# Mutating a minibinder against bifunctional DNA primase/polymerase

The target is the N-terminal region of a bifunctional DNA primase/polymerase.

Target sequence: MDTQVALNSAITDWLARAHPMPEHARAEWAVQGVALLPLGRQFAAVRIPGPLVHAALGSADEDVVAELLSLRLRGPVIHDHRSTGPTYYALIQWHAGLIWDRGETAPCLQGDTYLGVPHIDRREPPGTYWVTPPRYEGDLCRPQAVRDLIDAGCQQFSQADAPLPGPTRGGNRSRSLAGGAGSEEVTR

Starting binder: MKTIDEAFDKFEKEAEKRNGEPVDFKFEVGGKKREFRVIADFKNKKTMKKQLKRFREDIKERYKR

Predicted starting complex, target first:
């Protein structure tokens, strides 16, 4: 019990050090539960579209996504729900962001971005929350694990878009592909 | 600076309308254009004003160097 409080306090202090004036971040967490932190000092954030994450994992269910992201990325992931749909932010070391090589699909946000980072206790909607919070001071996703997740999602989209091979005549092919290819937020 | 303050007035009005959607903050210092994407949840109007006051001071401090 005391160990968990001390751990969360250490994690919070580490997150606050991303802010030039850490007490401002602490005040923002106390008042509204989310603090604006500049990226590119303590960490960068890979912004991954929700449909890509869900395709990679094979599920959009919140509990399943949280469990699978914890296993796959083993690091902190923020969820944010926008009018354009769900978005995930995987935190990585800022040096890896400088050489990030998946930017067309999932940009790595750095010194040109302020990101709302939720209080360590925010684990569920509404608003911005941790899908997987940091487990200790300095906990970050492995950049290669994040790339692998993005690649898996891209693979799923490529397979869903691929034309059917051979002689195919307007088939009523009701398969899981039809359900999966539709995604839950295709309303534009 | 006057340009920074003008940009913040515009940004604050836009943030109030957007209710938590990303908002771009654009300004000019020393002839150079600067742009930040601010990704935050501005749902509580009272705390939003306090947070934006701090953000304004942080940007001014960052760019006076």
């Amino acid at each position: 019990m005391d160990t968990q409080v001390a751990l969360n306090s250490a994690i919070t202090d580490w997150l606050a050090r991303a802010h030039p004036m850490p007490e401002h971040a602490r005040a923002e967490w106390a008042v509204q539960g989310v603090a604006l932190l500049p990226l590119g000092r303590q960490f960068a954030a890979v912004r991954i579209p929700g449909p890509l994450v869900h395709a990679a994992l094979g599920s959009a269910d919140e509990d399943v996504v949280a469990e699978l992201l914890s296993l796959r990325l083993r690091g902190p992931v923020i969820h944010d729900h926008r009018s354009t749909g769900p978005t995930y932010y995987a935190l990585i070391q800022w040096h890896a962001g400088l050489i990030w090589d998946r930017g067309e699909t999932a940009p790595c946000l750095q010194g040109d971005t302020y990101l709302g980072v939720p209080h360590i206790d925010r684990r569920e909607p509404p608003g911005t929350y941790w899908v997987t919070p940091p487990r200790y001071e300095g906990d970050l996703c492995r950049p290669q694990a994040v790339r692998d997740l993005i690649d898996a999602g891209c693979q799923q989209f490529s397979q869903a878009d691929a034309p059917l091979p051979g002689p195919t005549r307007g088939g009523n092919r009701s398969r899981s592909l039809a359900g999966g290819a539709g995604s839950e937020e295709v309303t534009r | 600076m006057k340009t920074i303050d003008e940009a913040f007035d515009k940004f604050e009005k836009e943030a109030e309308k957007r209710n938590g959607e990303p908002v771009d903050f654009k300004f000019e210092v020393g002839g150079k254009k600067r742009e930040f994407r601010v990704i935050a949840d501005f749902k509580n109007k009272k705390t939003m004003k306090k947070q934006l006051k701090r953000f304004r001071e942080d940007i001014k401090e960052r760019y006076k160097r």

All structures and binding effects described here are computed, not measured.

## Arg54 to Tyr

Against the target, the Tyr54 form is predicted to outperform the starting binder. In the binder's second helix, Arg54 packs against target His24. Tyrosine keeps that contact and also reaches Glu28, so its broad ring may cover this target helix better, although binder Asp58 loses a hydrogen bond to target His19. This variant becomes the reference, the best design so far.

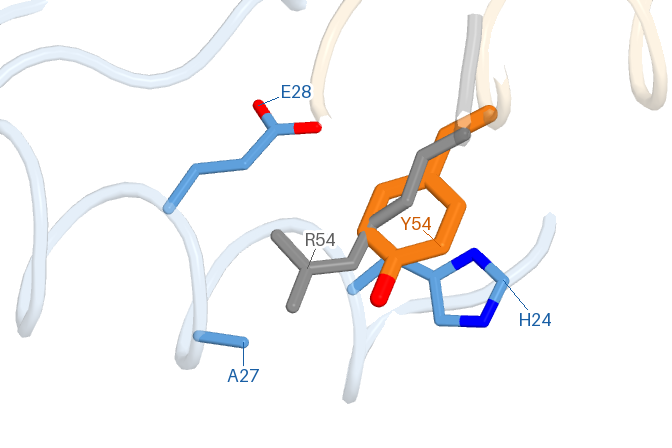
Arg54 to Tyr beside target His24, Ala27 and Glu28, with the old side chain gray, the new one orange and target residues blue. Here and below, any dashes link polar atoms that lie close in one sampled model; the discussion ignores those that don't recur across predictions.

## Glu35 to Lys, Phe36 to Tyr, Arg62 to Lys

From what the model says, these mutations likely diminish binding, so the reference stands. On the binder's second strand, residue 35 still only grazes target Asp112, and Tyr36 packs against Asp112 and Tyr114 as phenylalanine does. In the second helix, Lys62 loses arginine's faint contact with target Tyr114, while Asp58 regains its bond to target His19. These small shifts leave the decline unexplained.

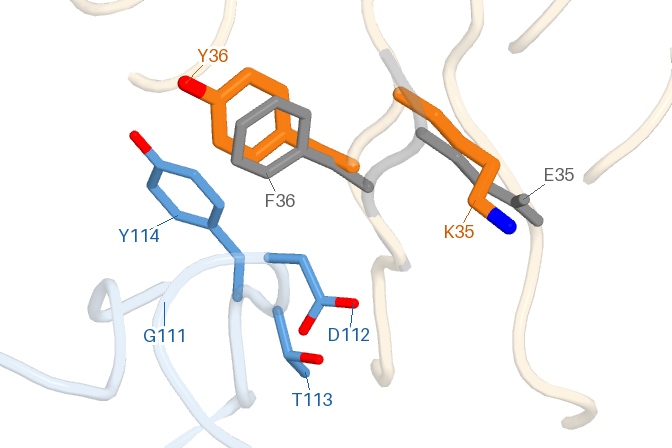
Phe36 to Tyr and Glu35 to Lys, with target Asp112, Thr113 and Tyr114.

## Asp41 to Glu, Thr47 to Ala, Gln51 to Ile, Arg62 to Lys

For this variant, we'd expect binding to be far weaker than the reference's. It has no reliable placement on the target and is dropped. In the reference, loop residue Asp41 brushes target Gly127 and Thr128, while in the second helix Thr47 rests on target Gln32 and Gln51 hydrogen-bonds to Glu28, Gln32 and the Val34 backbone. Isoleucine cannot make those bonds, but no single mutation can be blamed.

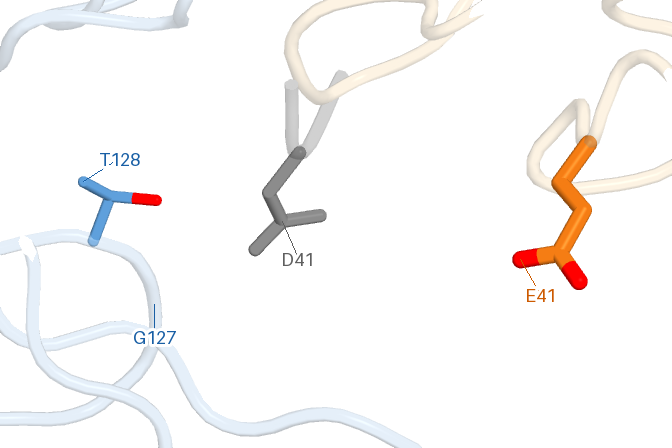
Asp41 to Glu, overlaid on the reference pose near target Gly127 and Thr128.

## Arg37 to Ile, Ala40 to Tyr, Arg62 to Lys

Against the target, this form is predicted to fare much worse than the reference, which stays. No dependable pose emerges. Binder Arg37 normally pairs its backbone with target Asp112 and Tyr114, and Ala40, just beyond the strand, lightly touches Leu36, Arg82 and Gly116. A bulky tyrosine might crowd the end of this pairing, though its effect is not isolated.

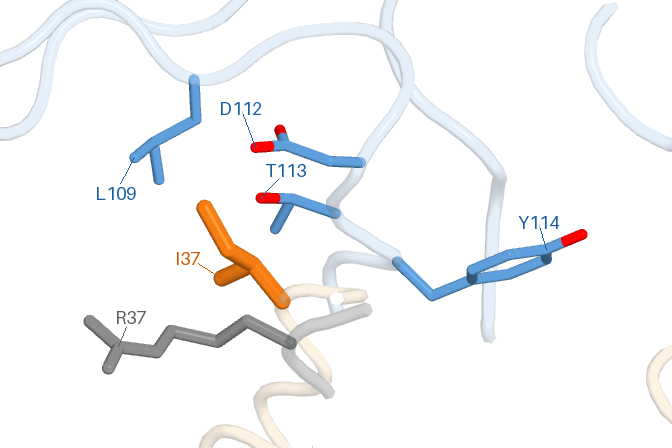
Arg37 to Ile, overlaid on the reference pose beside target Asp112, Thr113 and Tyr114.

## Arg37 to Lys, Gln51 to Val, Asp58 to His

The model says these mutations likely enhance binding greatly, and all three enter the reference. Lys37 preserves the backbone pairing but stops packing on target Thr113. Val51 gives up glutamine's hydrogen bonds while still resting against target Gln32 and Leu36. In the same helix, His58 retains aspartate's hydrogen bond to target Tyr114 and adds packing against His19, Pro20 and Tyr114.

A ring that both bonds and packs plausibly suits that site, though the credit is shared. Elsewhere, binder Gly20 loses its backbone bond to target Arg82.

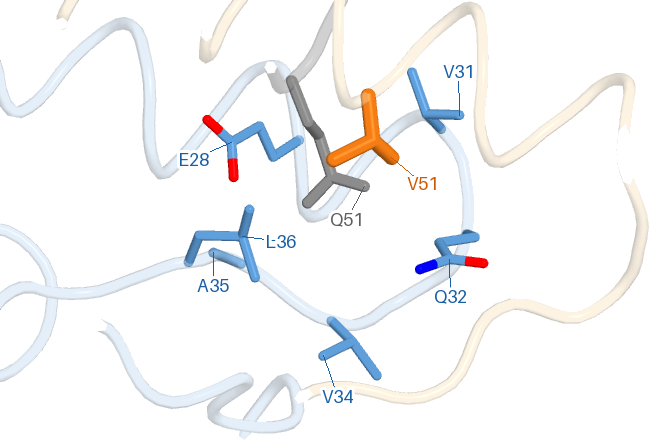
Gln51 to Val among target Glu28, Gln32, Val34 and Leu36.

## Phe36 to Tyr

For the Tyr36 variant, we'd expect far weaker binding than the reference's, so phenylalanine stays. Its ring lies against target Asp112 and Tyr114, and adding just a hydroxyl leaves the binder without a convincing pose. The contacts do not reveal why.

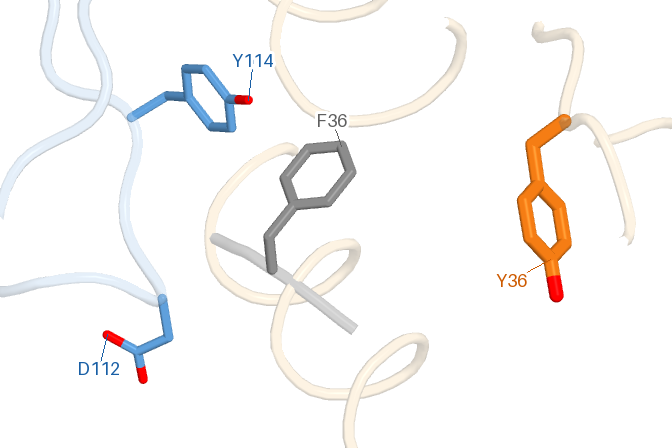
Phe36 to Tyr, overlaid on the reference pose beside target Asp112 and Tyr114.

## Gly20 to His, Phe36 to Arg, Ile39 to His, Glu57 to Thr

Against the target, this form performs far worse than the reference in the prediction and is discarded. On the strand, His39 keeps the backbone pairing and target Thr113, but trades Leu115 for Tyr89 and Leu109. A polar ring may suit this largely hydrophobic patch poorly.

Arg36 keeps phenylalanine's partners, loop residue His20 only skims target Arg82, and helical Thr57 gains contact with His24. Binder Arg62 loses its hydrogen bond to target Tyr114, and Asp41 its packing on Gly127.

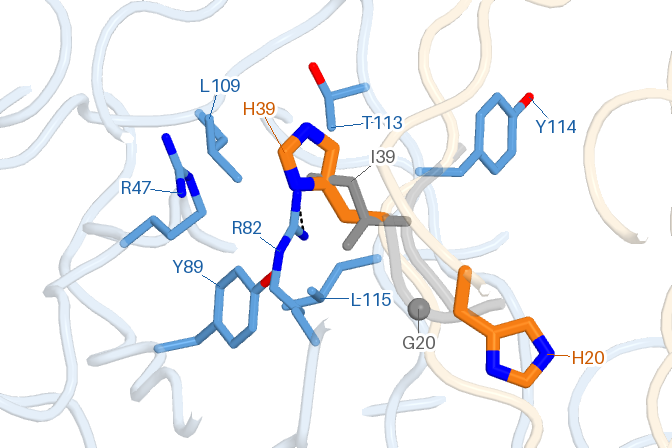
Ile39 to His and Gly20 to His, with target Arg82, Tyr89, Leu109, Thr113 and Leu115.

## Phe36 to Leu, Lys43 to Glu, Leu52 to Ala, Arg62 to Asn

According to the model, these mutations likely diminish binding sharply, and none is kept. The pose becomes uncertain. Loop residue Lys43 and helical Leu52 only graze target Gln32 and Leu36, respectively, whereas Phe36 packs on target Tyr114 and Arg62 hydrogen-bonds to it. Disturbing both of these partners is one possible cause.

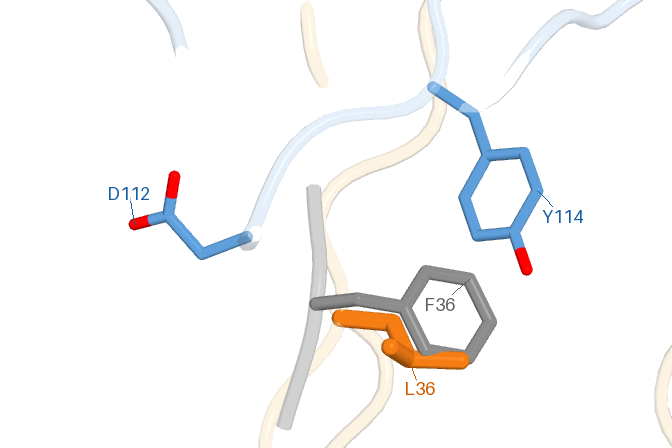
Phe36 to Leu, overlaid on the reference pose beside target Asp112 and Tyr114.

## Phe36 to Leu, Val51 to Glu, Tyr54 to Phe, Phe55 to Leu

We'd expect this variant to bind much more weakly than the reference, which is retained. It cannot be placed with confidence. The leucines remove two rings that pack on target Tyr114, with helical Phe55 also covering Leu36. Glu51 puts a charge where valine meets target Leu36, and Phe54 strips the hydroxyl from a ring lying on Ala27 and Glu28. Any of these could contribute.

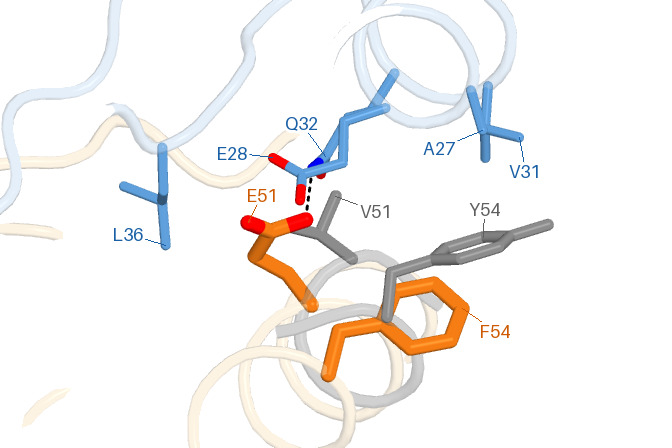
Val51 to Glu and Tyr54 to Phe, with target Ala27, Glu28, Gln32 and Leu36.

## Val38 to Ile, Phe55 to Met, Glu61 to Arg

Against the target, this form is predicted to do far worse than the reference and is set aside, with no trustworthy pose. Strand residue Val38 and helical Phe55 both pack on target Leu36, so reshaping them together may spoil a close hydrophobic fit. Farther along the helix, the charge is reversed where Glu61 meets target Met21.

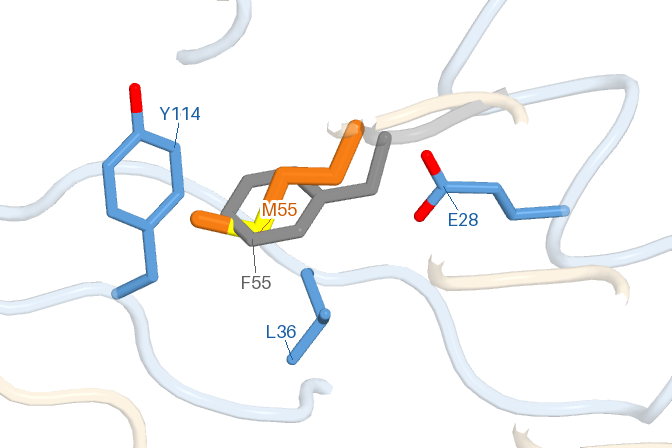
Phe55 to Met beside target Glu28, Leu36 and Tyr114.

## Ala40 to Gln, Asp41 to Glu, Thr47 to Ala

From what the model says, this combination likely enhances binding, making it the new reference. Where alanine hardly reaches the target, Gln40 hydrogen-bonds to the Val34 backbone and packs against Val34, Leu36 and Gly116. Glu41 exchanges aspartate's packing for a backbone bond to target Gln32, though it remains near the like-charged Asp80.

Ala47 touches target Gln32 without threonine's hydrogen bond, and binder Val51 loses its packing on Gln32 and Leu36. Better anchoring of the loop may outweigh these losses.

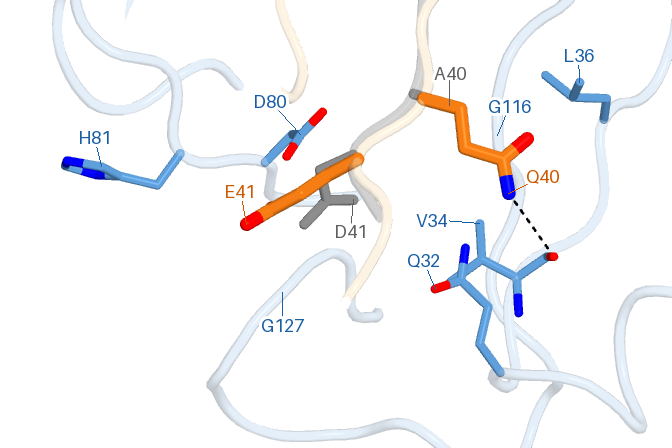
Asp41 to Glu and Ala40 to Gln, with target Gln32, Val34, Leu36, Asp80 and Gly116.

## Asp9 to Glu, Val23 to Ile, Phe36 to Tyr, Lys50 to Glu

For this variant, we'd expect stronger binding than the reference's, and all four mutations carry forward. Glu9 in the first helix and Ile23 in the first strand make no lasting target contact. Tyr36 still packs on target Asp112 and Tyr114, and helical Glu50, like lysine, on Val31. Binder Gln40 loses packing on target Val34 and Gly116.

The contacts do not explain the gain. Since Tyr36 alone was strongly disfavored earlier, its effect appears to depend on the surrounding sequence.

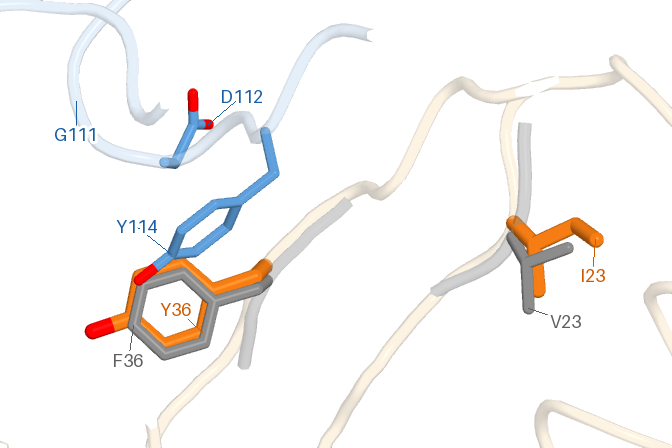
Phe36 to Tyr and Val23 to Ile, with target Gly111, Asp112 and Tyr114.

## Gly20 to Tyr, Glu35 to Arg, Val51 to Ser, Arg62 to Leu

Against the target, this form is predicted to fall far below the reference and is not adopted. Tyr20 loses glycine's backbone bond to target Arg82, Leu62 loses the bond to Tyr114, and the smaller Ser51 gives up valine's packing on Glu28 and Val31. Arg35 still only brushes Asp112.

The binder's loop also loses hydrogen bonds to target Val34 and Gln32, and its Lys43 approaches the like-charged target Arg122. New packing by binder Lys37 and Gln40 apparently cannot compensate.

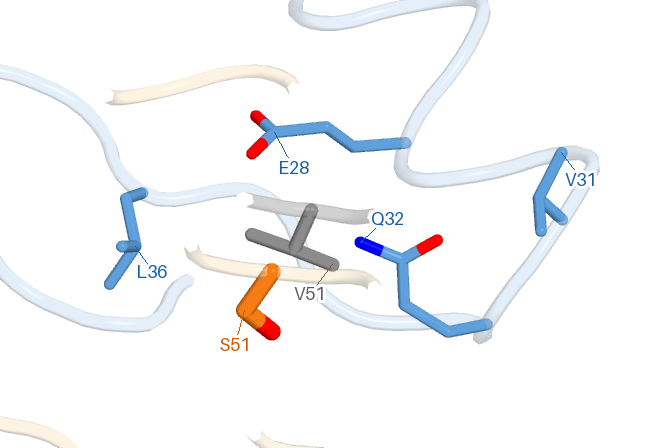
Val51 to Ser among target Glu28, Val31, Gln32 and Leu36.

## Tyr54 to Arg

The model suggests that restoring arginine likely has little effect on binding, and the reference keeps tyrosine. Arg54 packs on target His24 and Ala27 but loses the Glu28 contact and a backbone bond to His24, while binder Val51 loses target Val31. Despite these losses, tyrosine's earlier advantage is not evident in this sequence.

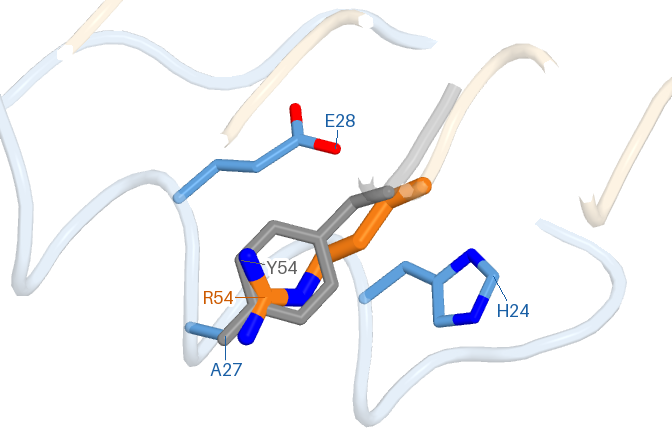
Tyr54 to Arg beside target His24, Ala27 and Glu28.

## Glu21 to Arg, Ile39 to Leu, Gln40 to His, Phe42 to Trp

For this variant, we'd expect much weaker binding than the reference's, so it is dropped. Loop residue Arg21 loses glutamate's contact with target Arg82, perhaps through charge repulsion. His40 packs on target Val34, Leu36 and Gly116 but lacks glutamine's hydrogen bonds. Leu39 retains isoleucine's contacts, and Trp42 in the loop makes only glancing ones, so the lost polar interactions are plausible causes.

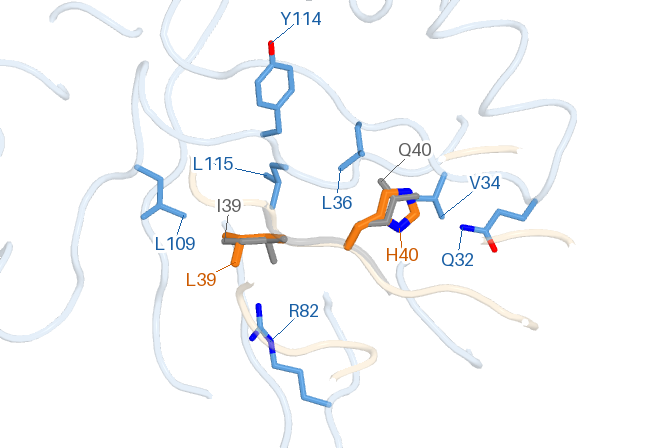
Ile39 to Leu and Gln40 to His, with target Val34, Leu36, Tyr114 and Leu115.

## What the predictions favor

The best design is the reference established by Asp9 to Glu, Val23 to Ile, Phe36 to Tyr and Lys50 to Glu. It has a confidently modelled interface and is predicted to bind far better than the starting binder.

Final binder: MKTIDEAFEKFEKEAEKRNGEPIDFKFEVGGKKREYKVIQEFKNKKAMKEVLKYFREHIKERYKR

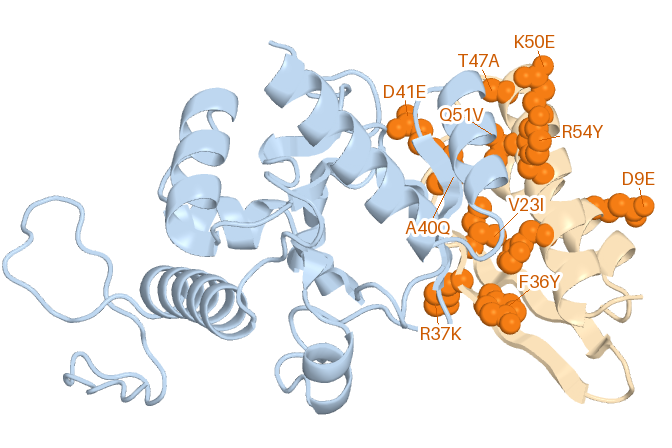
The whole final complex, with the target pale blue, the binder pale orange and side chains that differ from the start as orange spheres.

The predictions favor a binder strand whose residues 37 and 39 pair through their backbones with target Asp112, Tyr114 and Gly116. Hydrophobic Ile39 covers target Tyr89 and Leu115, while Val38 and Phe55 cover Leu36. Target Tyr114 is surrounded by an aromatic residue at binder position 36, along with Phe55, Ile59 and the hydrogen-bonding His58 and Arg62.

Along the target helix, the favored binder residues are a compact Val51 and a large side chain, tyrosine or arginine, at 54. In the loops, Gln40 bonds to the target backbone, the backbones of residues 41 and 43 bond to target Gln32, and Gly20 and Glu21 meet target Arg82.

Changes to avoid include nonaromatic residues at binder positions 36 or 55, rings at 20 or 40, a polar ring at 39, a positive charge at 21 and replacing Arg62. These were all tested alongside other mutations, so each warning is tentative.